Interviewer: The target is an endonuclease from Prevotella, with this sequence: MKNTKETWKPITCTDNVKYEVSSKGNVRNLKTGRILKPFYNTQGYARVDLTSANNDKTKKTRKLVHRLVAQTFIPNNDQSKTIINHKDENPRNNSVANLEWCTNKYNANYGTRIERVAKGKSKPIQQLDMKTGLIIATYPSLKEAGLSTGIYKSNISIVARGKGKSAGGYGWRYTK

The starting minibinder is: SELDDFSEEEKAIAEDMFAYILARDEQPSLQQYYDLIAALQEKYGADGDDVLMILYAVLEELN

Co-folded model of the target and the binder:
Amino acid sequence: MKNTKETWKPITCTDNVKYEVSSKGNVRNLKTGRILKPFYNTQGYARVDLTSANNDKTKKTRKLVHRLVAQTFIPNNDQSKTIINHKDENPRNNSVANLEWCTNKYNANYGTRIERVAKGKSKPIQQLDMKTGLIIATYPSLKEAGLSTGIYKSNISIVARGKGKSAGGYGWRYTK
Amino acid sequence: SELDDFSEEEKAIAEDMFAYILARDEQPSLQQYYDLIAALQEKYGADGDDVLMILYAVLEELN
Repeated sequence: MKNTKETWKPITCTDNVKYEVSSKGNVRNLKTGRILKPFYNTQGYARVDLTSANNDKTKKTRKLVHRLVAQTFIPNNDQSKTIINHKDENPRNNSVANLEWCTNKYNANYGTRIERVAKGKSKPIQQLDMKTGLIIATYPSLKEAGLSTGIYKSNISIVARGKGKSAGGYGWRYTK
Repeated sequence: SELDDFSEEEKAIAEDMFAYILARDEQPSLQQYYDLIAALQEKYGADGDDVLMILYAVLEELN
């Protein structure tokens, strides 16, 4: 039972005064003490939705937990250090002892993840008949779909993301 | 997708990233990604960590 004491401070790095953040990476409602449940992106970074303190109280502001912890607990006297590094390279460990201010060049975690995500497995993409909805072809990647059809991959991407109806006269969607 | 849950500003940032990446024949270099993040931080007044999370979501969509 003799663990490092969790400490709490109001979040002052935003105009949202309804919440506190802890030295262990927890966020709670200041009034009720209820700890918010974080959600994680695919890269494992924790986020919480905070109710805005401005004129639209039904709107929520999404905040990165590690940035809230660092901005609240870790003084930063170097304006070139604008991002937060996880010392153990585990984005789920948001305790203050694991966090540090750094520059973009220093944050090897970000560079390594960018390269990994950029070179990840390509998502197959389907070319659809606009009238029937039937699959005309499946391509192993957006790049291959563009090369095979002569249709700009940017236009294909817009359709596959649900922001357009057609590209090159076809429908497009990812297979998953 | 994660993109569907973005705010209007986050969606605008993501579309700028799509345009930048898809205009190229080759994957941008790591330095080009850092330059893009910095440019979008300045354009939108956004935190670098937040812009980076958007970049991850964009890259996953393009894979």

Designer: All structures and outcomes here are computed predictions, not experimental measurements.

Interviewer: What does L40G/Q41M do in the binder's second helix?

Designer: Computed binding goes up, and this design becomes the running best. Binder Gln41 only grazes target Asn104, whereas Met41 rests against target Thr82, and binder Ile37 now meets Asn104. Position 40 has no lasting contact either way. Methionine may suit threonine's methyl group, though the two swaps share the credit.

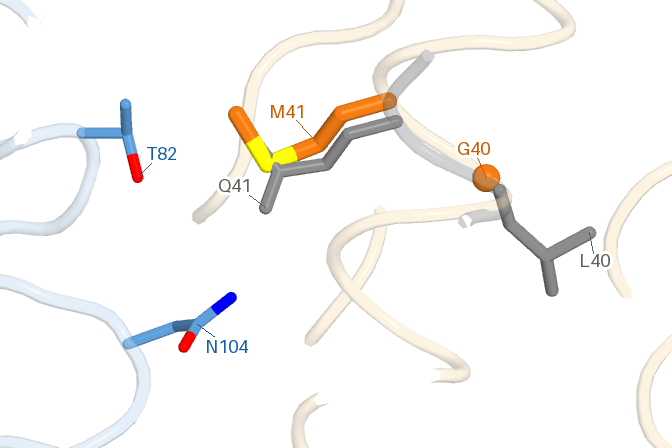
L40G/Q41M with target Thr82 and Asn104, showing old side chains in gray, new ones in orange and target residues in blue. These views use one predicted model apiece and draw its polar contacts as dashes; a bond that most other predictions lack is treated as absent in the text.

Interviewer: And D50N/L52F, in the third helix?

Designer: That design scores far below the running best. Binder Asp50 lies just within reach of target Leu64, and binder Leu52 brushes target Asn107 and Ile114. The altered binder cannot be placed reliably, so contacts cannot tell us whether lost charge or added bulk is responsible.

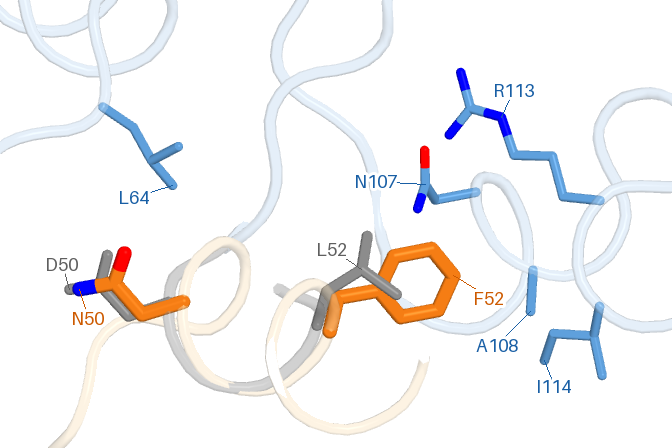
D50N/L52F with target Leu64, Asn107 and Ile114.

Interviewer: What about E2M, in the loop at the binder's N-terminus?

Designer: It is expected to hurt. Binder Glu2 sits against target Asn41 and hydrogen-bonds to target Thr42. Methionine keeps the first contact but loses the bond, which suggests the carboxylate is useful here.

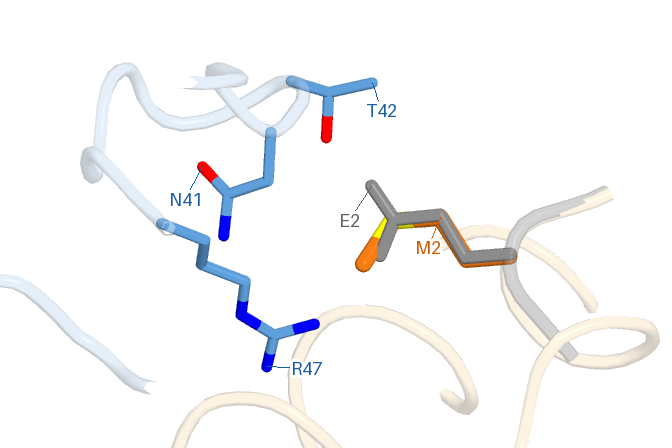
E2M with target Asn41, Thr42 and Arg47.

Interviewer: How does F18L/E60I fare, in the first and third helices?

Designer: Computed binding goes down sharply. Binder Phe18 lies against target Arg161, while binder Glu60 hydrogen-bonds to target Thr42 and Gln43. Leucine lacks the flat ring and isoleucine cannot make those side-chain bonds. Either loss could matter, but there is no dependable model of the new complex.

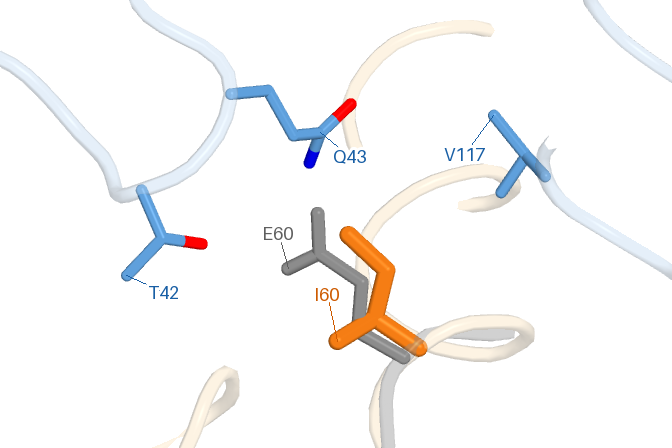
E60I with target Thr42, Gln43 and Val117.

Interviewer: Back in the N-terminal loop, what does E2Y do?

Designer: It scores below the running best. Binder Tyr2 holds neither of glutamate's contacts with target Asn41 and Thr42, although binder Glu15 gains one with target Lys163. With methionine also falling short, this position seems to prefer an acid to a larger, greasier side chain.

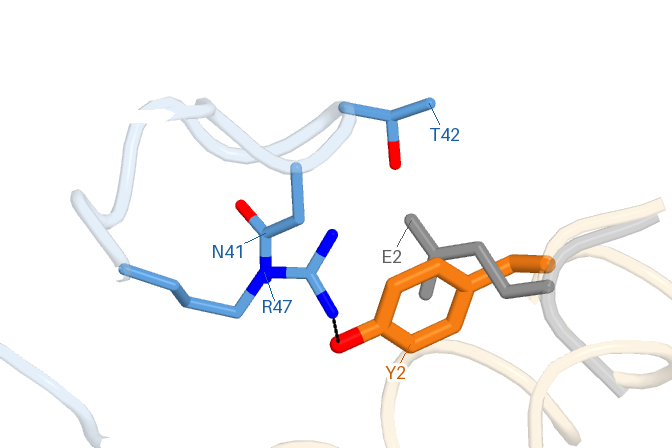
E2Y with target Asn41, Thr42 and Arg47.

Interviewer: What happens with D49L, in the third helix?

Designer: This swap is expected to hurt badly. Binder Asp49 nestles against target His66, Arg67 and Ile83, forming a salt bridge to Arg67 and hydrogen bonds to His66 and the backbone of target Ile84. Leucine's side chain can make none of those polar links, which probably explains why the binder's placement becomes uncertain.

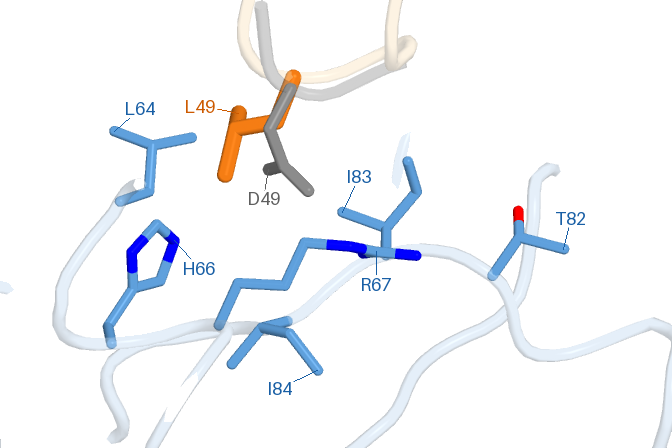
D49L with target His66, Arg67, Ile83 and Ile84.

Interviewer: And Y34F/D47E, in the second helix and the loop after it?

Designer: Computed binding goes down. Binder Glu47 preserves aspartate's salt bridge to target Arg67. The ring at binder position 34, now without its hydroxyl, leaves target Asn104, Lys105 and Ala108 for Tyr106 and Ile114, and binder Ile37 loses Asn104 too. That rearrangement may be the cost, but the longer acid could also contribute.

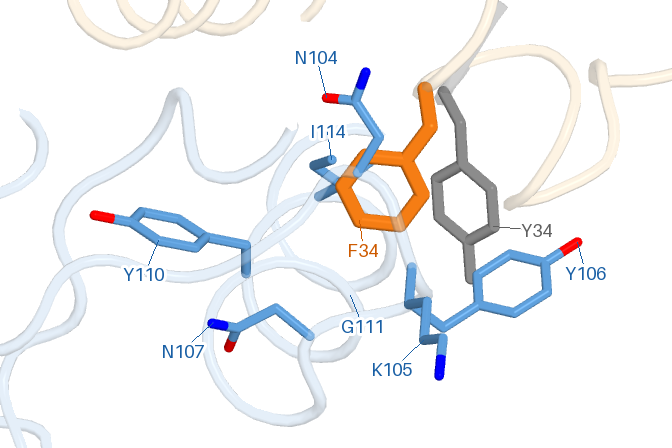
Y34F with target Asn104, Lys105, Tyr106 and Ile114.

Interviewer: What comes of A38E, in the second helix?

Designer: It scores above the running best and is carried forward. Binder Ala38 scarcely reaches target Asn104, while the longer glutamate hydrogen-bonds to it. Binder Leu30 also trades target Glu115 for Ala108. The likely benefit is giving the asparagine's amide a good hydrogen-bond acceptor.

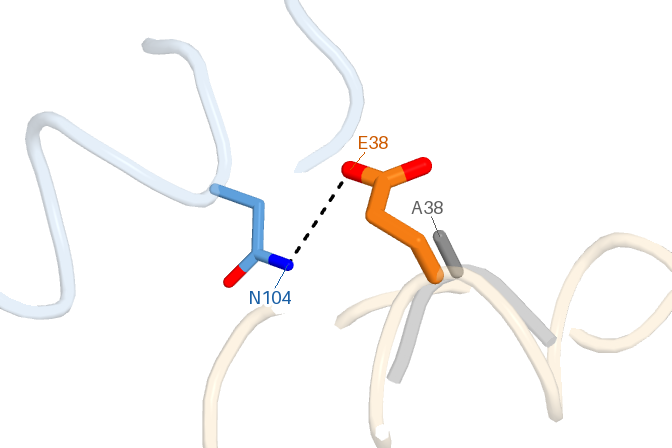
A38E with target Asn104.

Interviewer: And E38K, at that same position?

Designer: Computed binding goes down a long way. Binder Lys38 finds no stable partner, so the hydrogen bond to target Asn104 disappears, as does binder Ile37's contact there. Length alone is apparently not enough: lysine is long, but has the opposite charge and cannot accept that bond.

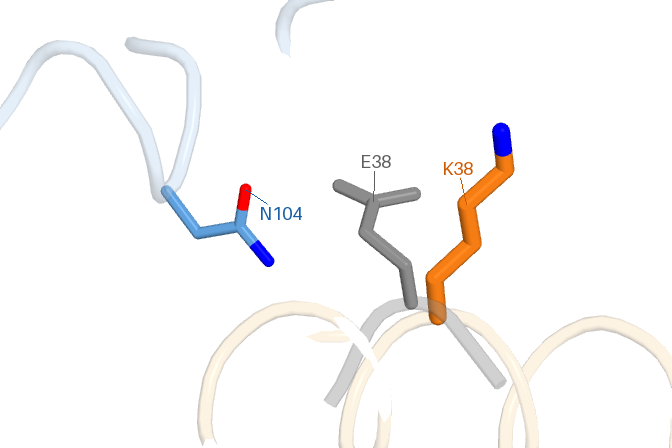
E38K with target Asn104.

Interviewer: What does G40L/M41Q do, restoring two starting residues in the second helix?

Designer: The design scores far below the running best. Binder position 40 still has no regular partner. Binder Gln41 gives up methionine's contact with target Thr82 and hydrogen-bonds to target Asn104, while binder Tyr34 and Glu38 lose their bonds to it. Glutamine may compete for that asparagine, though its effect cannot be separated from leucine's.

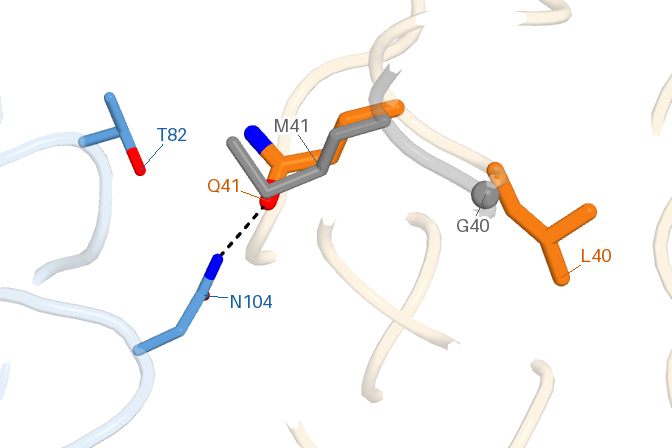
G40L/M41Q with target Thr82 and Asn104.

Interviewer: How about F18Y, in the first helix?

Designer: The added hydroxyl is expected to hurt. Both rings lie against target Arg161, so the contacts do not explain the difference.

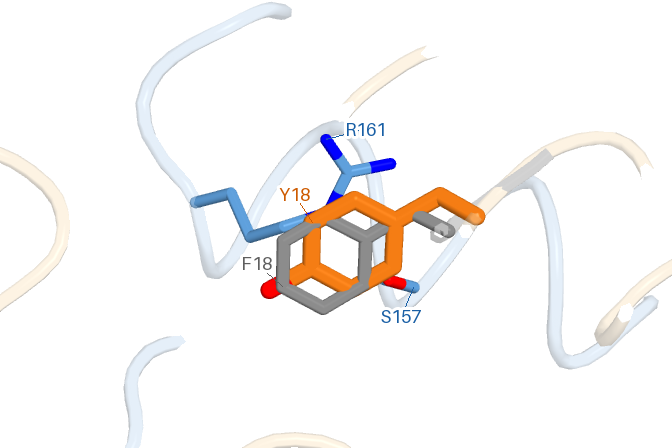
F18Y with target Ser157 and Arg161.

Interviewer: Where does D50E/L62Y land, in the third helix?

Designer: It scores below the running best. Binder Asp50 only skims target Leu64, whereas Glu50 settles against it and forms a salt bridge with target Arg47. Binder position 62 exchanges faint contacts with target Leu142 and Ser157 for one with Lys153, and binder Leu30 loses target Ala108. The cause is unclear, but a new salt bridge does not guarantee better predicted binding.

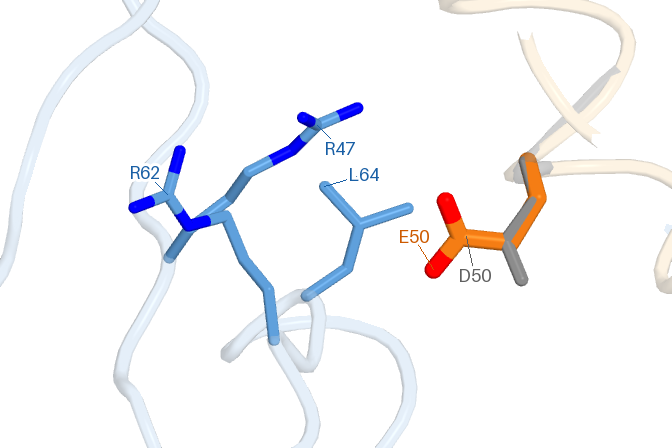
D50E with target Arg47, Arg62 and Leu64.

Interviewer: What is the effect of Q31E, in the second helix?

Designer: Computed binding goes up, making this the running best. Neither glutamine nor glutamate keeps a contact with the target, although binder Met53 gains one with target Arg47. Extra negative charge may suit a site rich in lysine and arginine, but no direct contact establishes that.

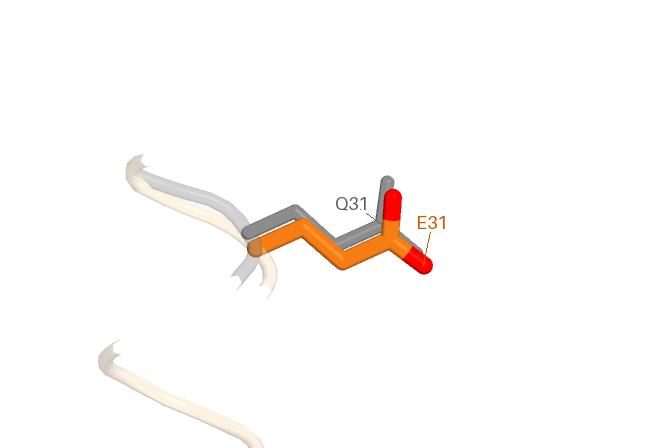
Q31E, with no target residue close enough to draw.

Interviewer: And D47G, in the loop before the third helix?

Designer: It is expected to hurt a great deal. Binder Asp47 forms a salt bridge with target Arg67, which glycine hardly reaches. Binder Leu30 and Tyr33 lose contacts too, though Leu30 and Leu52 pick up others. The missing charge pair is the likely cause, perhaps along with a floppier loop.

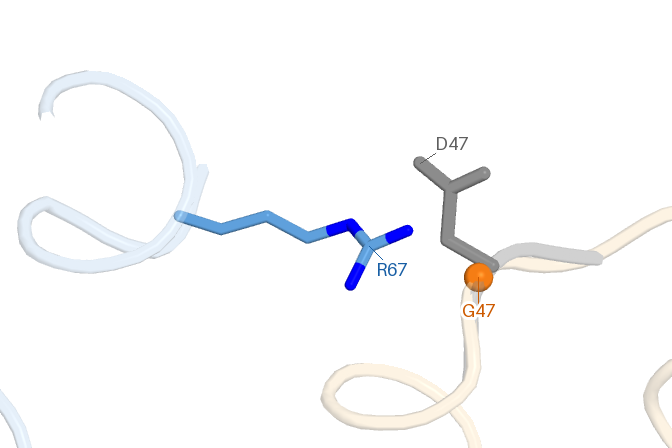
D47G with target Arg67.

Interviewer: What about L30I/Y56W, in the second and third helices?

Designer: Computed binding goes down steeply. Binder Leu30 touches target Ala108, Asn109 and Ile114, but isoleucine keeps only Ile114. Binder Trp56 retains tyrosine's contacts with target Gln43, Tyr45, Arg113 and Ile114 while losing Val117. Binder Tyr34 and Ile37 also each lose a link to target Asn104. Shape seems to matter, though either swap could be responsible.

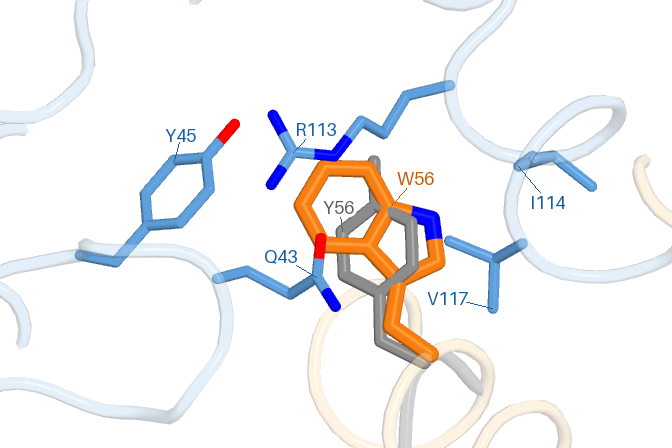
Y56W with target Gln43, Tyr45, Arg113, Ile114 and Val117.

Interviewer: How does E38A/Y56F do, in those same helices?

Designer: This design scores far below the running best. Binder Ala38 loses the hydrogen bond to target Asn104, while binder Phe56 keeps all of tyrosine's neighbors. Binder Leu30 and Tyr34 shift from target Ala108 toward Gly111. The earlier A38E result suggests that losing glutamate explains part of the drop, leaving the role of tyrosine's hydroxyl open.

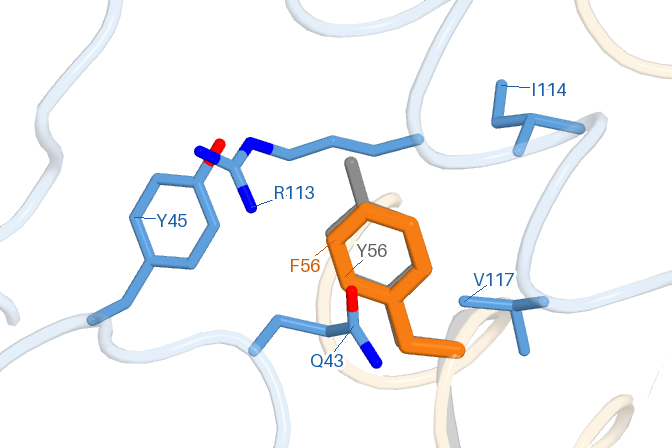
Y56F with target Gln43, Tyr45, Arg113, Ile114 and Val117.

Interviewer: And L30F, in the second helix?

Designer: That swap is expected to hurt. Binder Phe30 keeps target Asn109 but gives up leucine's contacts with Ala108 and Ile114, and binder Tyr33 loses target Ala118. A rigid ring probably fits this helical surface less well than leucine does.

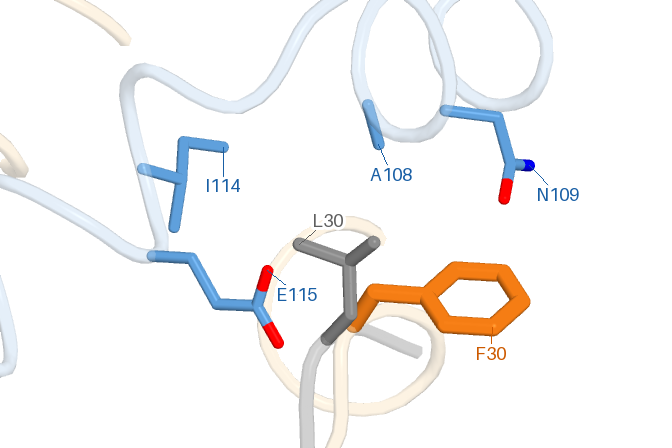
L30F with target Ala108, Asn109, Ile114 and Glu115.

Interviewer: Which design is best overall?

Designer: The one carrying Q31E/A38E/L40G/Q41M. It scores far above the start, and its interface is predicted with confidence. Its sequence is: SELDDFSEEEKAIAEDMFAYILARDEQPSLEQYYDLIEAGMEKYGADGDDVLMILYAVLEELN

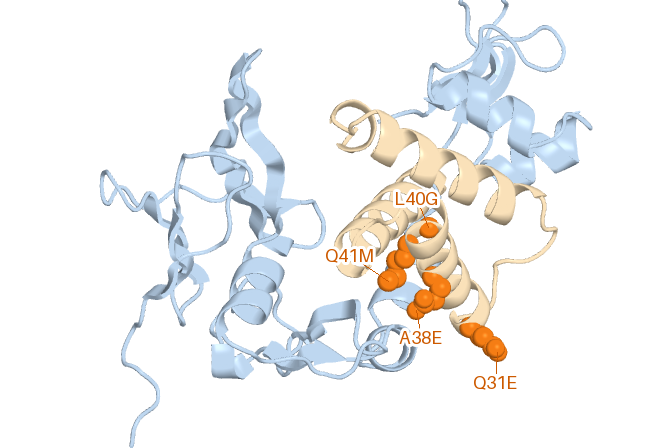
The final complex, with the target pale blue, the binder pale orange and the side chains changed by Q31E/A38E/L40G/Q41M as orange spheres.

Interviewer: So what does this target want from a binder?

Designer: The predictions favor well-placed acids on the binder: Asp47 and Asp49 at target Arg67, Glu38 at target Asn104, and Glu2, which pairs with target Arg47 in the final model. They also favor binder Glu31, despite its lack of a direct partner.

For packing, they favor binder Phe18 against target Arg161, binder Leu30 against target Ala108, Asn109 and Ile114, and binder Met41, together with Gly40, near target Thr82. Binder Tyr34 and Tyr56 supply broad aromatic contacts, and binder Glu60 bonds to target Thr42 and Gln43, although the evidence for keeping those three comes only from paired swaps.

On the binder, the predictions argue against removing the acids at 2, 47 and 49, reversing the charge at 38, adding a hydroxyl at 18, or putting phenylalanine at 30.